# Designing a nanobody against a Chloroflexota glutaredoxin family protein

The nanobody (VHH) covers a surface of this glutaredoxin family protein where a helix lies beside a β-sheet, taking in an exposed strand and the turn leading into it. Nonpolar side chains and open backbone groups sit there among charged residues.

Target sequence: MTDADGVVEVTLYERAGCHLCEAAAARLEALAVTLPMRLERVDIESDEDLHRRFLVEIPVVAVGGMVVTREPVDLEAVRAAVLAARG

Starting nanobody: QVQLVESGGGSVQAGGSLRLSCAASGRFVRLLPKAWFRQAPGKERENVAVILRNGTVIYYAESVKGRFTISRDNAKNTVYLQMNSLKPEDTAVYYCAAVFAFSLDDRGERGFDYWGQGTQVTVSS

A model of the two together, with the target as the first chain:
């Protein structure tokens, strides 16, 4: 189930100064133009538990709360997951 | 602070039903994927069921399929476990857990970030 308007939530776990995260965000924002998705960007420095969980793994991309891809970010995996979450 | 609080545990005869509730407090944790785990005496904590933010159920343990149903009500920030056709083997402490992002490869205890204190379920023969 998507949110009320059928838009799938995609979460990028990132931190400031992470060049790979910035590249992932740009690619995901571009993907959002063509897919019914909303990109939520979560700064792992904002919470000690996030930092501990993700520091050595970022960028991490989740769709609907499921981890889909890490670096190198696989946009086709994200696309497939968004389309599957719609159905 | 993040808090997960389980309720609804108790004693029931085999064949009976119970519904567990897990109330989440803290805005961030309310939307996270949730799971129910259980731990019988002398056994490892076992993942029973996993539900995503949007109510999609992505996992049930084989031992509970067809008998247990995980669900959530995001308006109440609560996740439920409906347990039907209970067996003595279901006797355990049941825990609610939350995870920032769920992975099927990490569905065990160490793959979850937040835990409740647990509620006892006892099924007598």

All structures and binding effects here are model predictions, so experiments could show something different. Numbering runs sequentially along each chain and follows no antibody scheme. Substitutions are always in the binder, and each mutant is built from and compared with the current lead, initially the starting nanobody.

## 1. N54Y + A101M + D113Q

This mutant ranks far lower than the starting design and cannot be placed reliably on the target. In the lead, CDR2 residue N54 rests against target M1, while in CDR3, D113 forms a salt bridge with target R53 and A101 lies just within reach of target Y13, F54, A62, G65 and V67. Glutamine gives up the charge, and methionine may crowd a space that suits alanine.

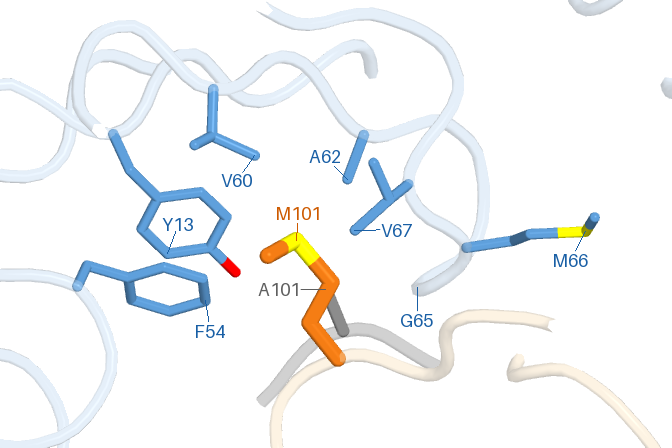
A101M near target Y13, F54, A62 and V67, with the old side chain in gray, the new one in orange and target residues in blue. Each close-up shows one of several predicted models, with close polar atoms joined by dashes; the description keeps to bonds found in a majority of the models.

## 2. L52K + R110H + Y114M

Computed binding goes down sharply, and the docking becomes uncertain. Lysine puts a charge where CDR2 residue L52 meets the nonpolar target M66. In CDR3, methionine cannot reproduce the hydrogen bond from Y114 to target D49, while R110 only grazes target R53 to begin with. Either of the first two changes could be costly.

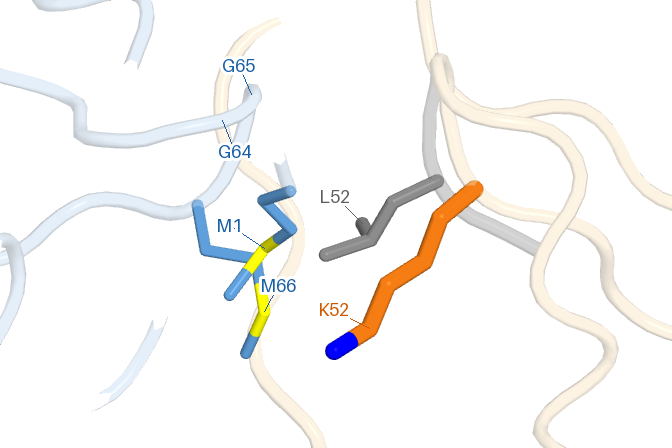
L52K beside target G64, G65 and M66.

## 3. I58M + F100Y

The pair scores far below the current lead, with no dependable binding geometry. CDR2 residue I58 normally leans on target M66. F100, in CDR3, nestles among target D49, L50, R53 and F54 and makes a backbone hydrogen bond to target Y13. Tyrosine's added hydroxyl may fit poorly there, though the more flexible methionine could also contribute.

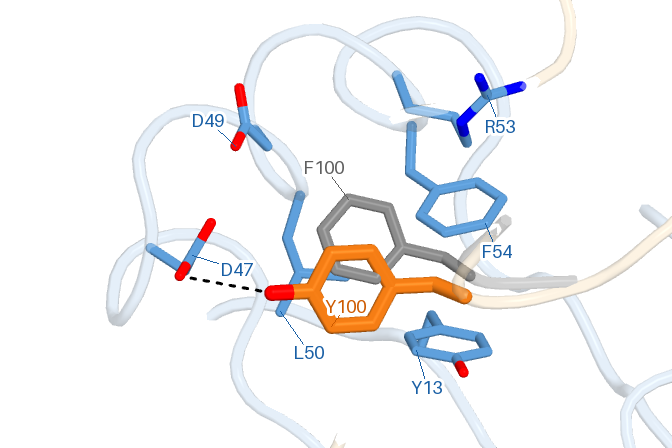
F100Y among target Y13, D49, L50, R53 and F54.

## 4. R53Y + F112Y

This mutant ranks lower, and its position on the target is unresolved. The binder's R53, in CDR2, forms a salt bridge with target E9 that a neutral tyrosine cannot keep. CDR3 residue F112 only brushes the target's R53, so the lost charge is the more obvious suspect.

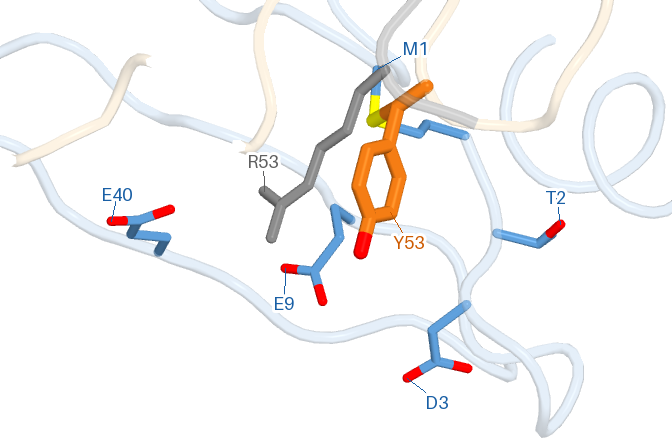
Binder R53Y near target M1, E9 and E40.

## 5. F100A + A101L

Predicted binding falls steeply, and no trustworthy complex emerges. Alanine removes the ring that lies against target L50 and F54, while leucine adds bulk next door, facing target Y13 and V67. Moving volume along CDR3 this way probably leaves a gap at one position and crowds the other.

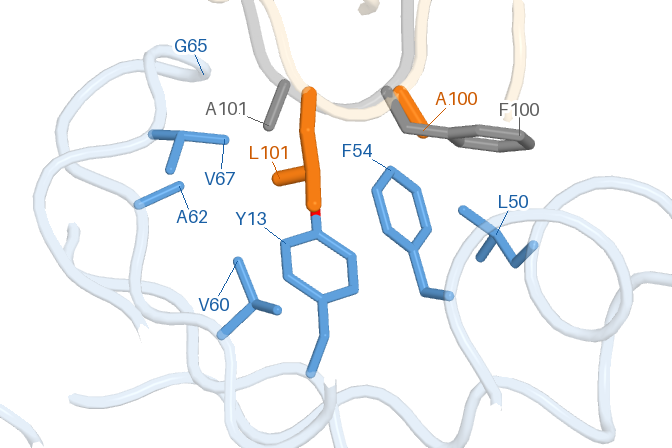
F100A + A101L near target Y13, L50, F54 and V67.

## 6. N54E + R110T + Y114S

These substitutions score below the current lead and leave the binder's placement in doubt. Glutamate brings a charge to the contact with target M1, and threonine shortens a residue that hardly reaches the target. Serine keeps a hydroxyl at 114 but is probably too short to replace tyrosine against target D49.

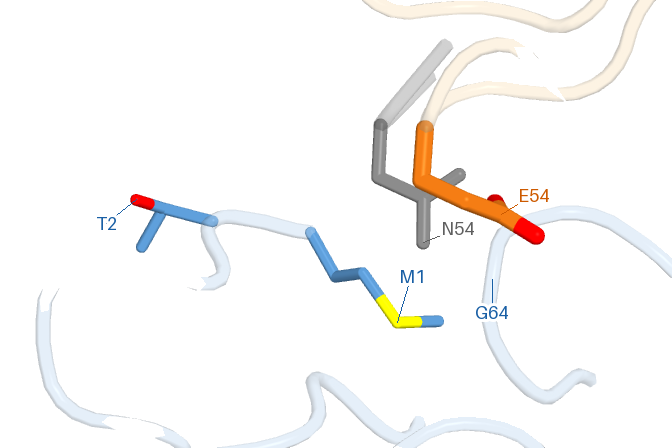
N54E beside target M1, T2 and G64.

## 7. P33Y + N54Y + F102I

The mutant ranks much lower, without a reliable docked structure. In the lead, CDR1 residue P33 sits against target G65, and CDR3 residue F102 pairs its backbone with target G65 and V67 while touching M66. A bulky tyrosine at 33 or a branched isoleucine at 102 might disturb that close approach. The tyrosine at 54, beside target M1, adds further bulk.

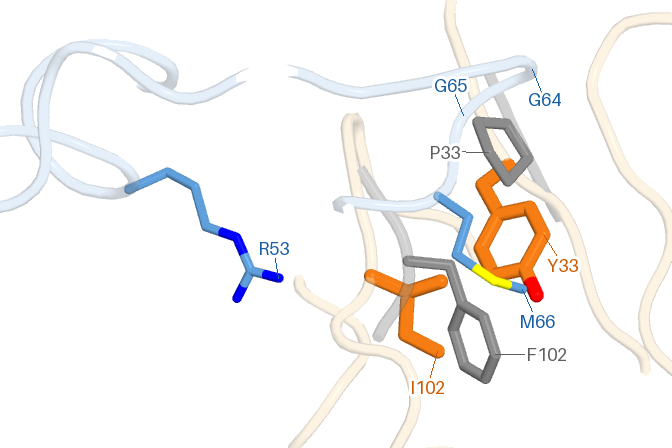
P33Y + F102I near target G64, G65 and M66.

## 8. P33A + F102W

Computed binding goes up, and this mutant becomes the current lead. W102 keeps the backbone hydrogen bonds to target G65 and V67 and the contact with M66, whereas A33 loses proline's contact with G65.

The other changes are indirect. Binder R30 gains a salt bridge with target E40, binder L31 meets target V42, and binder R53 trades its salt bridge with target E9 for a hydrogen bond to target T11. Binder I58 and L104 leave target M66. Removing proline may let CDR1 settle differently, but the two substitutions are not tested apart.

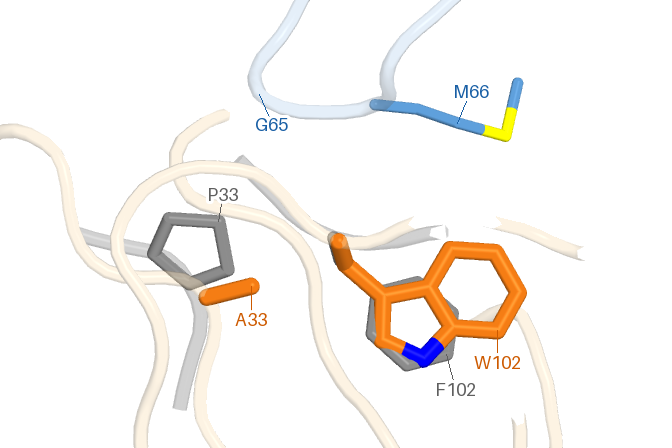
P33A + F102W beside target G65 and M66.

## 9. L32M + V99T + F100Y

This mutant scores far below the new lead. The substituted positions behave much as before: 32 has no lasting contact, 99 skims target R53, and Y100 keeps target L50, F54 and the backbone bond to Y13. Elsewhere, binder N54 leaves target G64, S103 leaves target V67, and Y114 loses its hydrogen bond to target D49. The added polar groups in CDR3 may unsettle the surrounding fit.

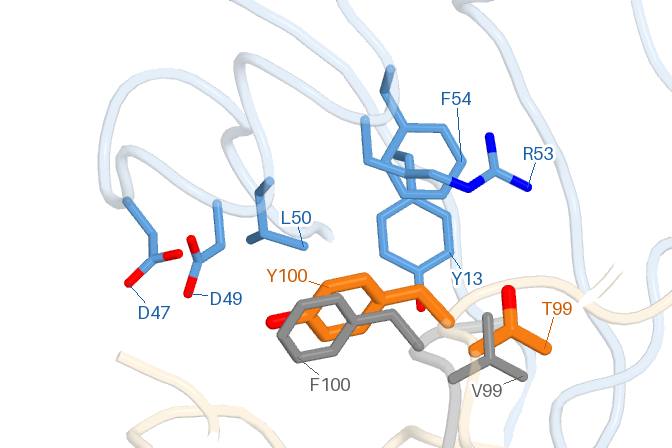
V99T + F100Y near target Y13, L50, R53 and F54.

## 10. F28T + V99A + W102F

The mutant ranks higher and takes over as the current lead, carrying A33 forward. In CDR1, threonine gives up the contacts F28 makes with target D47 and L50. A99 still only grazes target R53, and the restored F102 keeps its backbone pairing but does not reach target M66.

The binder shifts, bringing its R30 against target V42 and its L32 and L52 against target G65. It loses the links from binder R27 to the target S46 backbone, binder L31 to target V42, and binder R53 to target T11. Smaller side chains may allow a better overall seating, even at the cost of some contacts.

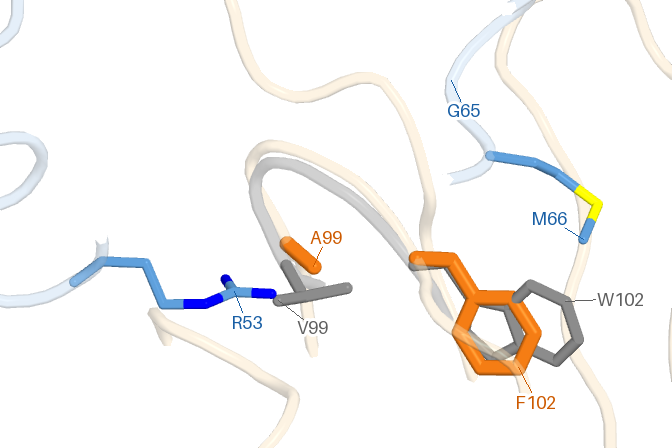
V99A + W102F near target R53, G65 and M66.

## 11. F100Y + F102W + S103D

Predicted binding drops a long way. Y100 touches the same target helix residues as phenylalanine, W102 adds contact with target M66, and D103 stays against target V67 while gaining a salt bridge to target R70. Binder L104 loses target M66, but the contacts do little to explain so large a fall.

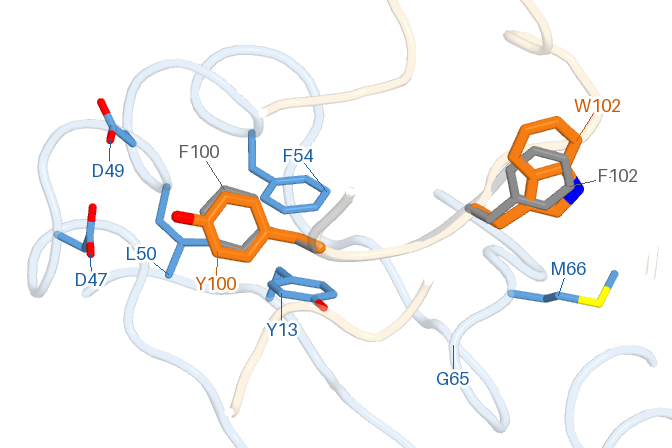
F100Y + F102W near target L50, F54, G65 and M66.

## 12. T28F + F102W + L104E

This combination ranks far lower. F28 finds no stable partner, and W102 reaches target M66, but E104 abandons leucine's contact with that methionine. Binder D113 also lies less closely against target R53. New salt bridges from binder R27 to target D49 and binder R30 to target E9 do not compensate. A carboxylate is plausibly a poor neighbor for M66.

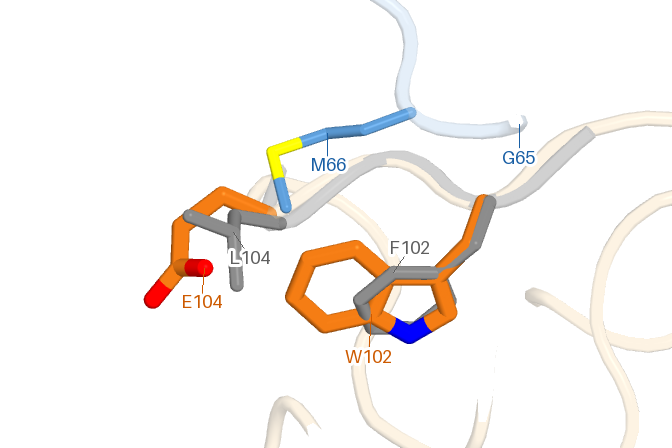
F102W + L104E beside target G65 and M66.

## 13. F100Y + S103G + D113Y

The mutant scores well below the current lead, and its docking is unreliable. Besides adding a hydroxyl at 100, it removes the serine side chain next to target V67 and the aspartate that pairs with target R53. Glycine may also loosen CDR3 right beside its backbone pairing with the target.

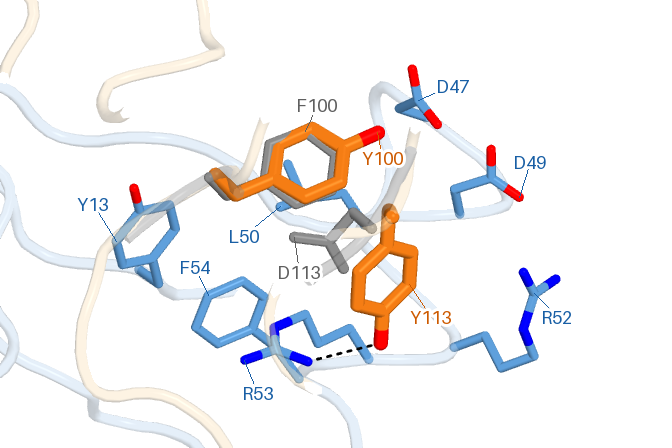
F100Y + D113Y near target D49, L50, R53 and F54.

## 14. R30Y + F100M

Computed binding goes down heavily, with no convincing placement of the binder. In the lead, R30 lies along target V42 and hydrogen-bonds to target S46, which a rigid tyrosine may be unable to do. Methionine keeps position 100 nonpolar but lacks a flat ring to set against target L50 and F54.

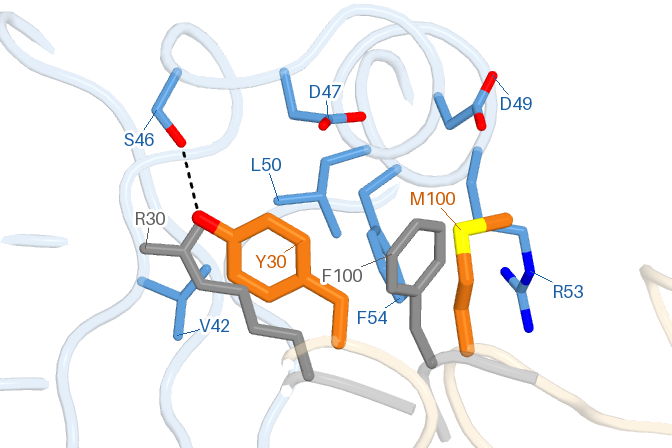
R30Y + F100M near target V42, S46, L50 and F54.

## 15. T28F + F100Y

This pair ranks much lower. F28 regains target D47 and L50, while Y100 keeps target L50 and F54 but loses D49 and R53. The binder moves, gaining hydrogen bonds from its Q1 to target D49 and its R27 to target S46, plus a salt bridge from its R53 to target E40. The contacts that binder R30, L32 and L52 gained in mutant 10 disappear, suggesting a return toward the earlier seating.

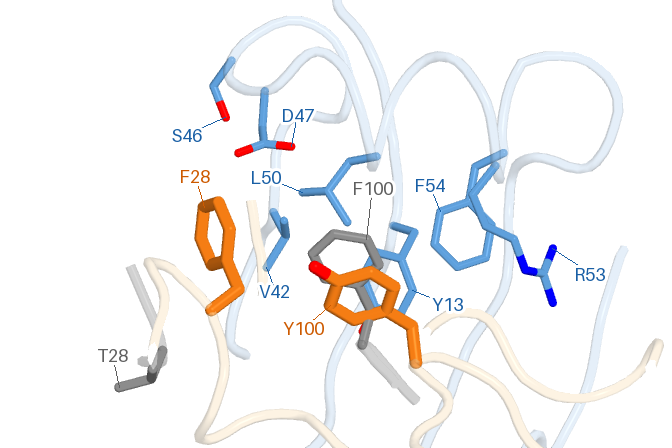
T28F + F100Y near target D47, L50 and F54.

## 16. F100Y + R107L

The mutant scores far below the current lead. CDR3 position 107 makes no lasting target contact as either residue. Y100 keeps its helix contacts and adds a backbone hydrogen bond to target Y13, while binder L52 leaves target G65. These small changes do not account for the drop, but tyrosine at 100 is again a suspect, perhaps because its hydroxyl is costly to bury.

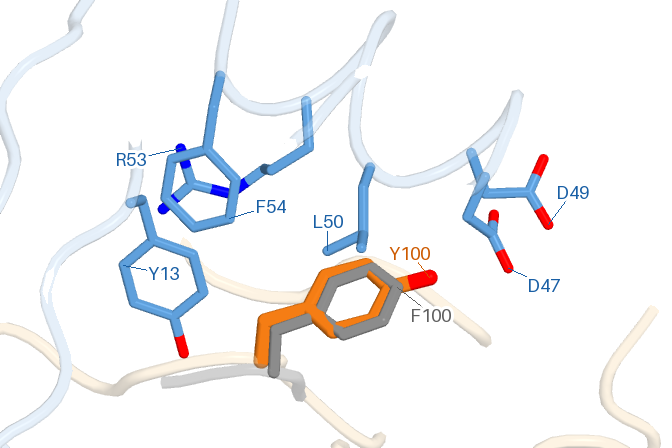
F100Y among target Y13, D49, L50, R53 and F54.

## 17. F102W + S103D

Predicted binding goes down. W102 touches target M66 and D103 forms a salt bridge with target R70, but binder L104 leaves M66 and binder D113 eases away from target R53. Binder D106 also comes near target E57, where like charges may repel.

Mutant 11 differs only by also carrying F100Y and falls further, which points to a penalty from the tyrosine itself.

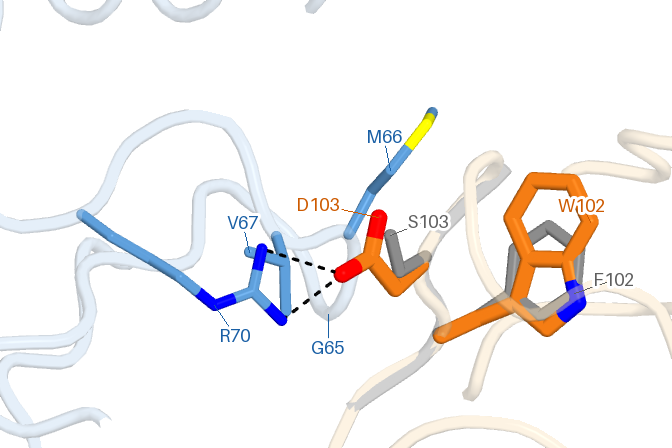
F102W + S103D near target M66, V67 and R70.

## 18. T28F + K34Y + T56R

This mutant ranks far lower. F28 again meets target D47 and L50, CDR1 position 34 stays out of contact, and R56 in CDR2 just reaches target A84 and A85. The binder shifts, with its R27 bonding to target S46 and its R53 to target T11 and E40. As in mutant 15, binder R30 leaves target V42, and binder L32 and L52 leave target G65. The shared T28F may favor this alternative seating.

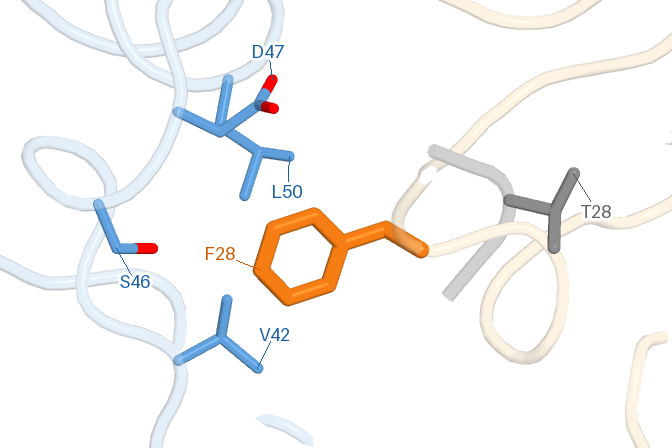
T28F near target V42, S46, D47 and L50, with the old binder laid onto the new pose.

## The resulting design

Mutant 10 is the best design overall and ranks far higher than the start, with a predicted interface of moderate confidence. It carries F28T + P33A + V99A, and position 102 is back to phenylalanine.

Final nanobody: QVQLVESGGGSVQAGGSLRLSCAASGRTVRLLAKAWFRQAPGKERENVAVILRNGTVIYYAESVKGRFTISRDNAKNTVYLQMNSLKPEDTAVYYCAAAFAFSLDDRGERGFDYWGQGTQVTVSS

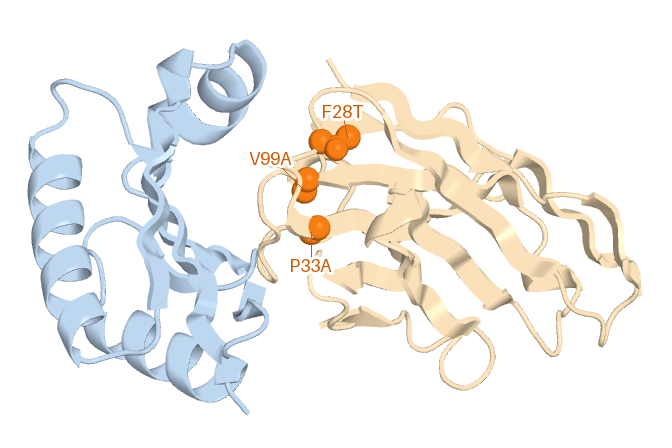
The final complex, with the target in pale blue, the binder in pale orange and side chains that differ from the start as orange spheres.

## What this target wants from a binder

The predictions favor an interface carried by CDR3. Phenylalanine at 100 lies against target D49, L50, R53 and F54, and every mutant with tyrosine, methionine or alanine there ranks far lower. Beside it, a small A101 fits against target Y13. Position 102 pairs its backbone with target G65 and V67, which both phenylalanine and tryptophan allow, though the best design uses phenylalanine.

Around this core, the favored design has a small, neutral S103 against target V67 and nonpolar I58 and L104 against target M66. An acidic D113 pairs with target R53, and Y114 donates a hydrogen bond to target D49. Binder L32 and L52 cover target G65, binder R53 and N54 meet target M1, and the long, polar R30 spans target V42 and S46.

Small residues at 28, 33 and 99 accompany the gains, although none is tested alone. The predictions argue against replacing F100, enlarging 101, restoring phenylalanine at 28, or putting charges beside target M66. Extra salt bridges at the rim do not by themselves mark a better design, since several lower-ranking mutants gain them.